A phenylalanine in a loop near the start of the target chain marked this binding site, its ring offering a hydrophobic surface near a tyrosine and a short acidic helix. The target was a bacterial 4Fe-4S ferredoxin-type domain-containing protein, and the binder was a helical miniprotein of 90 residues.

Target sequence: MGMFIRVDVDNSIVAKTPGLAEKLVEVCPVKIFALGKKAGAVAVVEENVDECTLCDLCMQACPQGIRVIKLYE

Starting binder sequence: SVIDMLIIEFKEMAAFVERESIEIRQAKRNGTASQEEIDRVVKLIEPLQILNKRDIKRIEKHAPKRYADDLVWLKEMRKIIAEWLDEVLN

All complex structures were predicted, and effects on binding were computed from them rather than measured. At the start, binder M13, V17, P47, L48 and L51 surrounded that phenylalanine, target F4. The binder's first helix also ran past target T53 and Y72, while R54 and R58 on its second helix formed salt bridges with target E51. Each mutant was compared with its parent, the best design up to that point.

## Mutant 1: positions 6, 48 and 55

Together, the binder mutations L6->M, L48->F and D55->E were computed to be unfavorable, and the parent stayed. Position 6 still lay against target E51 and T53, and position 48 against target F4. Binder E55 avoided the like-charge approach of D55 to target E51. Contacts elsewhere were both gained and lost; losses such as the hydrogen bond from binder R54 to the target E47 backbone may have outweighed that relief.

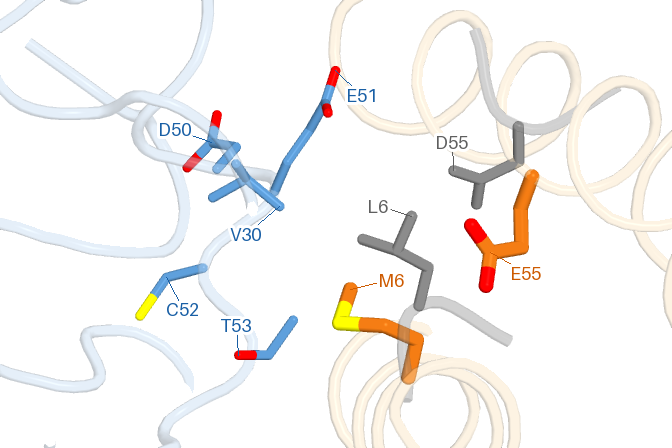
L6->M and D55->E near target E51 and T53, with old side chains gray, new ones orange and target residues blue. In every panel, a dashed line is a polar contact in that particular model; some don't hold up in repeat predictions, and the text doesn't count them.

## Mutant 2: positions 9 and 13

E9->N with M13->R was computed to be strongly unfavorable and was discarded. In the parent's first helix, E9 touched target L54 and hydrogen-bonded to target Y72, while M13 rested on target F4 and Y72. The mutant could not be placed reliably on the target, leaving no new contacts to explain the result.

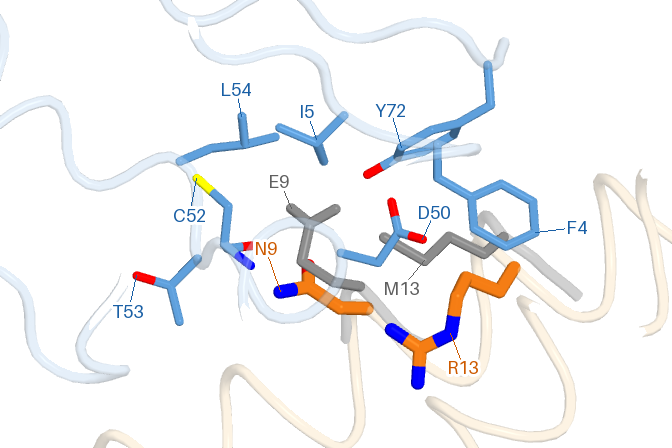
E9->N and M13->R overlaid on the parent's pose, near target F4, L54 and Y72.

## Mutant 3: position 47

P47->A, in the second helix, was computed to be favorable and was carried forward. Alanine touched target M3 and F4 just as proline had, but binder L44 now reached both as well, and binder R54 settled against target E51. Proline lacks the amide hydrogen used in helical hydrogen bonds, so alanine may have allowed a more regular helix that seated its neighbors better.

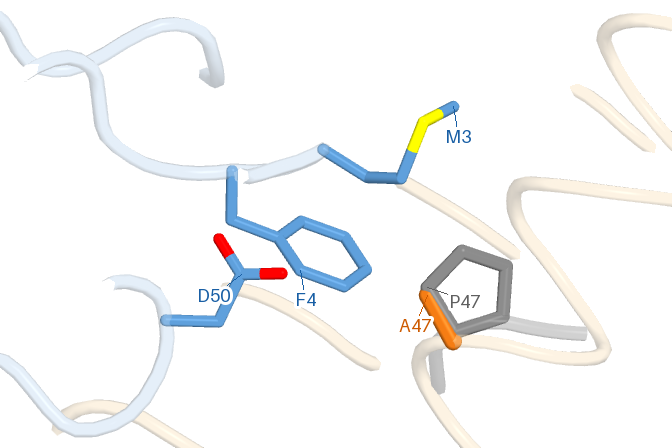
P47->A beside target M3, F4 and D50.

## Mutant 4: positions 9 and 16

Pairing E9->V with F16->L was computed to be highly unfavorable, so the parent remained. Both original residues had contacted target Y72, and the mutant had no dependable predicted placement. Removing a hydrogen bond and an aromatic neighbor from that tyrosine together may have been costly, as may valine's poor fit to helices.

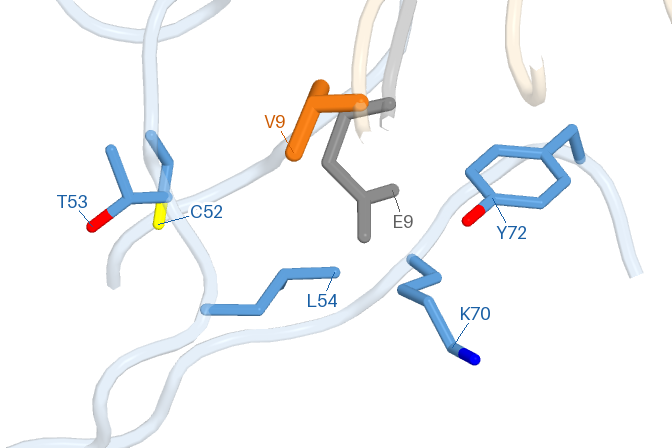
E9->V near target T53, L54 and Y72.

## Mutant 5: positions 13, 43 and 80

The combination of M13->R, K43->R and I80->K was computed to be favorable, and all three entered the parent. Binder R13 kept methionine's contacts with target F4 and Y72 and added hydrogen bonds to Y72 and the backbone of target D50 and C52. Arginine suits such a site because its aliphatic stem can lie against rings while its tip donates to carbonyl oxygens.

Binder R43 leaned on target M3, which lysine had only grazed, and position 80 in the third helix made no lasting contact. R13 seemed the likeliest contributor, although it was not tested alone.

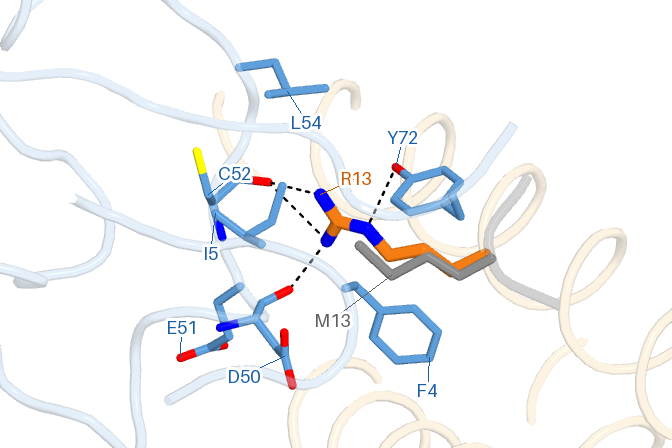
M13->R among target F4, D50, C52 and Y72.

## Mutant 6: position 5

M5->H was computed to be neutral and was not kept. Histidine met target T53 from the first helix as methionine had, suggesting that this contact did not require a flexible hydrophobic chain.

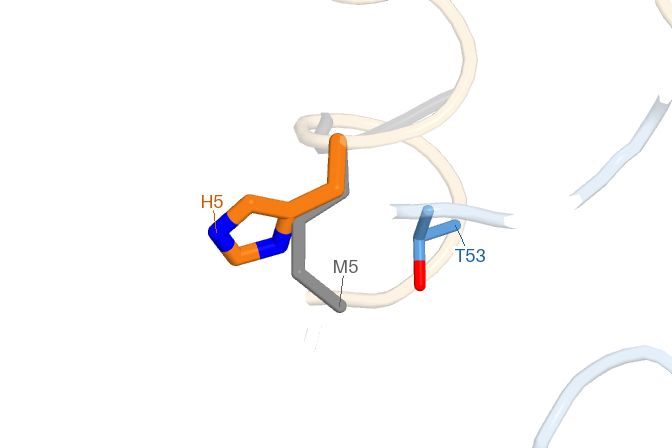
M5->H next to target T53.

## Mutant 7: positions 9 and 44

With E9->M and L44->K, computed binding hardly changed, and the parent stood. Binder M9 still touched target T53 and L54 but gave up the hydrogen bond to target Y72. Binder K44 retained target M3 and lost target F4. Neither lost contact appeared essential in this setting.

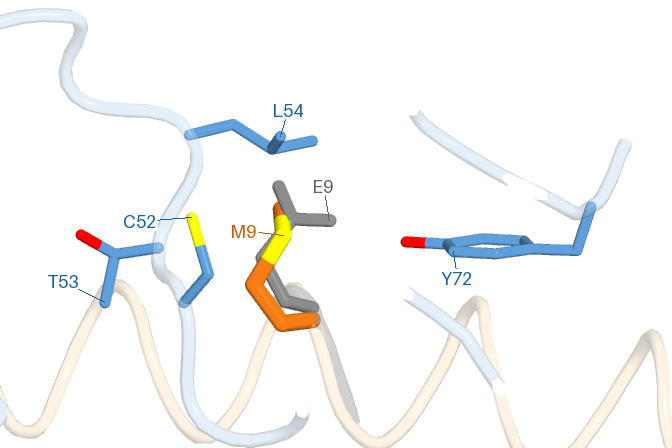
E9->M near target T53, L54 and Y72.

## Mutant 8: positions 12 and 16

E12->L and F16->Y were jointly computed to be neutral, and neither was retained. Position 12 only brushed target Y72, whether glutamate or leucine. Tyrosine at binder position 16 preserved the ring's contacts with target F4 and Y72, with no evident use for its hydroxyl.

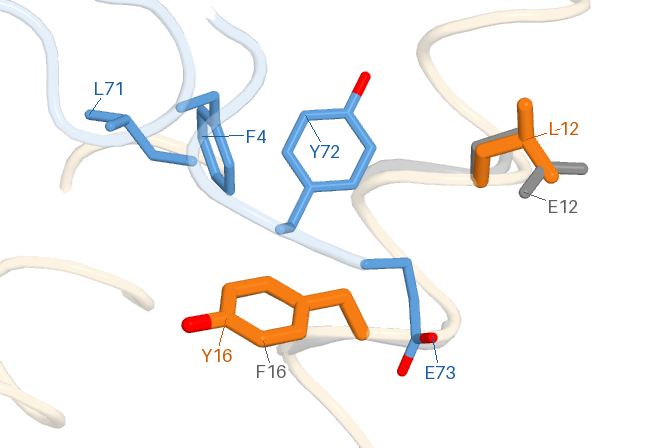
F16->Y and E12->L near target F4, Y72 and E73.

## Mutant 9: positions 9 and 43

E9->N combined with R43->M was computed to be favorable, giving a new parent. The shorter, uncharged N9 let go of target L54 and Y72 and hydrogen-bonded to the backbone of target T53. Binder M43 kept the contact with target M3, plausibly a better hydrophobic match, and binder E12 now rested on target Y72. Either mutation could have contributed.

This parent carried both N9 and R13, the pair that had fared so poorly in mutant 2. The two designs differed at binder positions 43, 47 and 80, so the pair's predicted effect evidently depended on its surroundings.

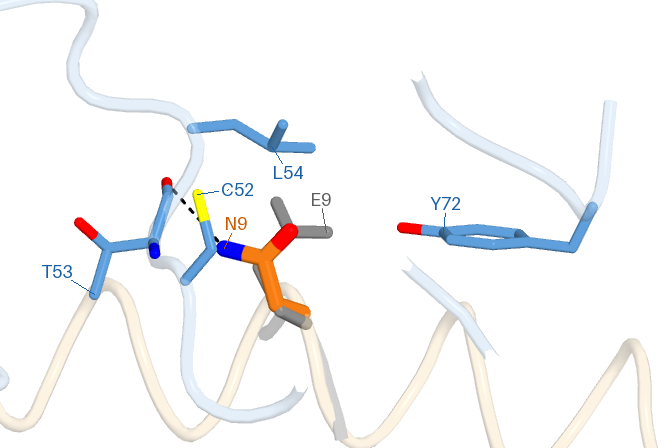
E9->N beside target C52, T53, L54 and Y72.

## Mutant 10: positions 9 and 13

Introducing N9->Y and R13->Y was computed to be very unfavorable, and both were dropped. No trustworthy arrangement of the complex emerged. Both parent residues had hydrogen-bonded to the target backbone, and bulky, rigid rings probably could not reproduce that geometry.

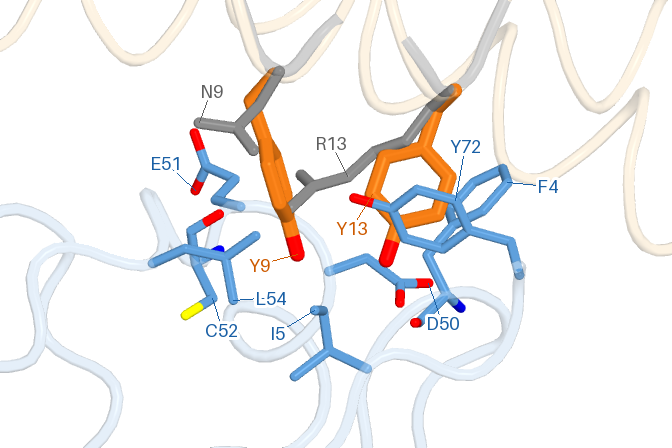
R13->Y and N9->Y superimposed on the parent's pose, near target F4, D50, C52 and Y72.

## Mutant 11: positions 21 and 86

S21->A with D86->K made no appreciable computed difference, leaving the parent in place. These positions, in the first and third helices, had no consistent contact with the target before or after, which likely explained their tolerance.

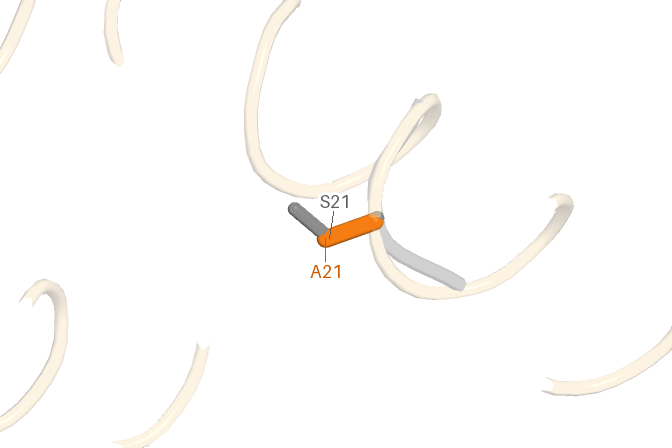
S21->A, with no target residue close enough to be drawn.

## Mutant 12: positions 13, 17 and 54

R13->I, V17->Y and R54->S were computed to be strongly unfavorable as a set and were rejected. The binder's placement became uncertain. Isoleucine could not supply the side-chain hydrogen bonds of R13, and serine was probably too short to replace the links from binder R54 to target E47, N48 and E51. Tyrosine may also have crowded target F4 where valine had fitted.

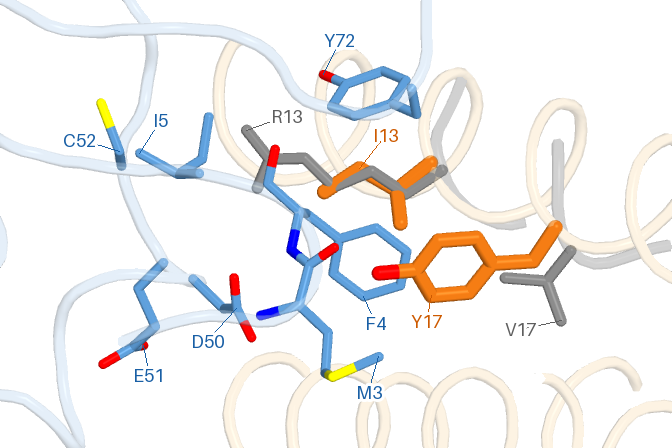
R13->I and V17->Y laid onto the parent's pose, near target M3, F4, D50 and Y72.

## Mutant 13: positions 5, 6 and 16

Changing the first helix by M5->Y, L6->V and F16->K was computed to be markedly unfavorable, and the parent was kept. Binder M5 and L6 had covered target T53, and binder F16 had lain against target Y72. Disturbed packing at both places was a possible cause, but without a reliable model of the complex no single mutation could be blamed.

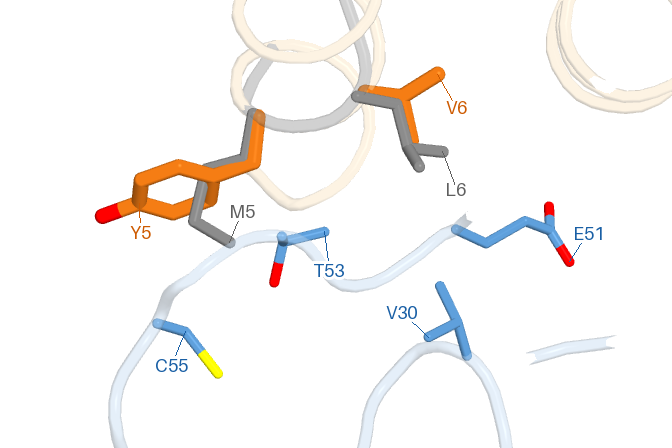
L6->V and M5->Y overlaid on the parent's pose, near target V30, E51, T53 and C55.

## Mutant 14: position 5

M5->D was computed to be neutral and was set aside. Even a short, negatively charged side chain maintained the contact with target T53, as might be expected at a partly exposed rim of the interface.

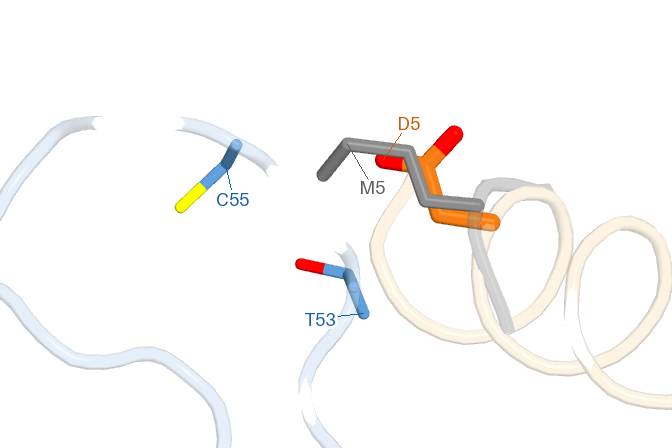
M5->D beside target T53 and C55.

## Mutant 15: position 5

For M5->L, computed binding was essentially unchanged, so methionine stayed. Leucine also touched target T53. With histidine, aspartate and leucine all matching methionine, this position showed little preference for polarity or charge.

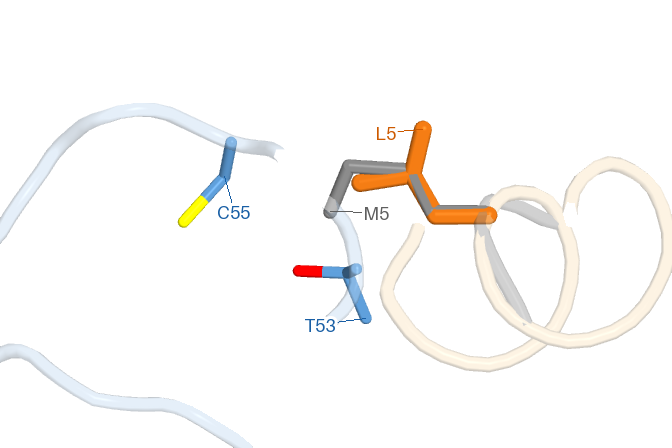
M5->L beside target T53 and C55.

## Mutant 16: positions 13, 44 and 54

The set R13->L, L44->M and R54->Y was computed to be highly unfavorable and was not adopted. Much of the packing survived: binder L13 touched target F4 and Y72, binder M44 touched target M3 and F4, and binder Y54 touched target E51. However, the hydrogen bonds of both arginines vanished, along with the salt bridge from position 54, and binder L48 left target F4. A new hydrogen bond from binder N9 to the target C52 backbone did not compensate. Packing alone apparently could not replace the arginines' polar contacts.

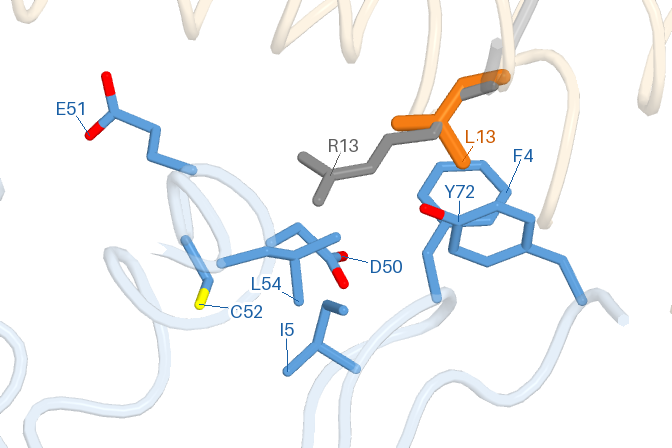
R13->L among target F4, D50, C52 and Y72.

## Mutant 17: positions 16 and 51

F16->A plus L51->K was computed to be very unfavorable, and the parent remained. Alanine still reached target Y72, although binder E12 no longer lay against it. Binder L51 had spanned target F4, D50 and E51, whereas lysine lost F4 and only skimmed the two acids. Nearby opposite charges thus did not guarantee a salt bridge, and reduced hydrophobic cover of the target's rings was a plausible cost.

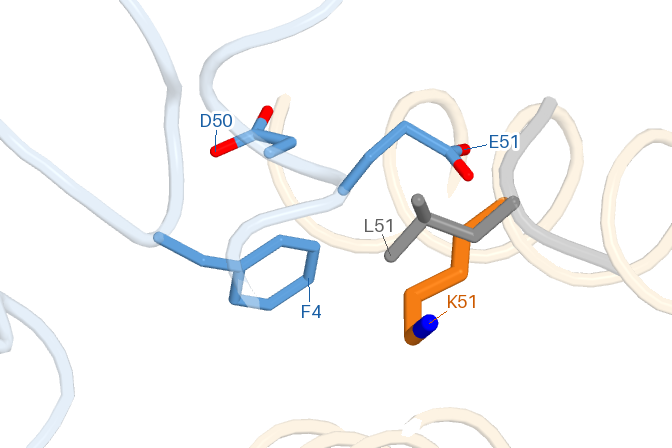
L51->K near target F4, D50 and E51.

## Mutant 18: position 9

N9->M was computed to be neutral, and asparagine was retained. Methionine lost the hydrogen bond to the target T53 backbone but lay against both T53 and target L54, so added packing may have balanced the missing bond.

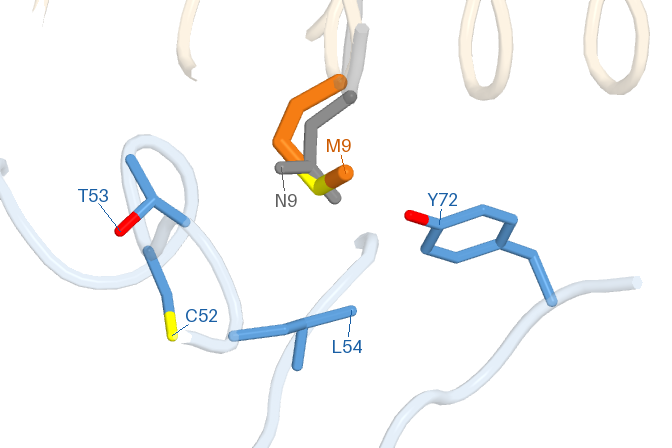
N9->M near target C52, T53, L54 and Y72.

## The best design and the target's preferences

Mutant 9 was the best design overall, with predicted binding far more favorable than that of the start. Relative to the start, it carried E9->N, M13->R, K43->M, P47->A and I80->K.

Final binder sequence: SVIDMLIINFKERAAFVERESIEIRQAKRNGTASQEEIDRVVMLIEALQILNKRDIKRIEKHAPKRYADDLVWLKEMRKKIAEWLDEVLN

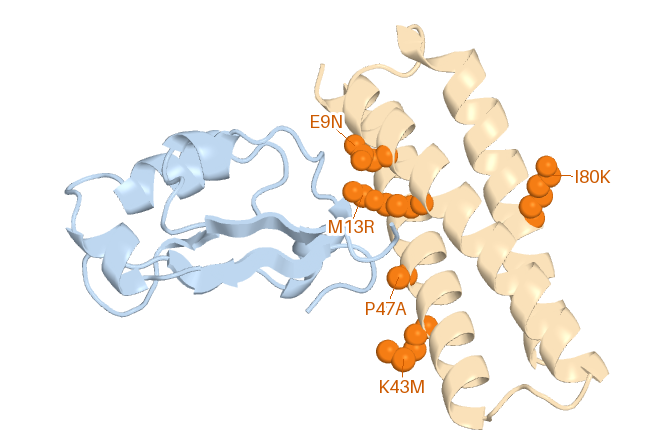
The whole final complex, with the target pale blue, the binder pale orange and side chains that differ from the start as orange spheres.

The predictions favored hydrophobic cover for target M3 and F4, supplied by binder V17, M43, L44, A47, L48 and L51, with alanine preferred over proline at position 47. Beside that patch they favored arginine at binder position 13, lying against target F4 and Y72 while bonding to the backbone of target D50 and C52. Binder R54, supported by R58, engaged the target's acidic helix, and an aromatic residue at binder position 16 accompanied target Y72.

Asparagine and methionine served about equally at binder position 9, and positions 5, 21 and 86 tolerated change. The predictions disfavored designs that replaced R13 and R54, put tyrosines at 9 and 13, removed the ring at 16 or placed lysine at 51, although each of those warnings came from mutations made in combination.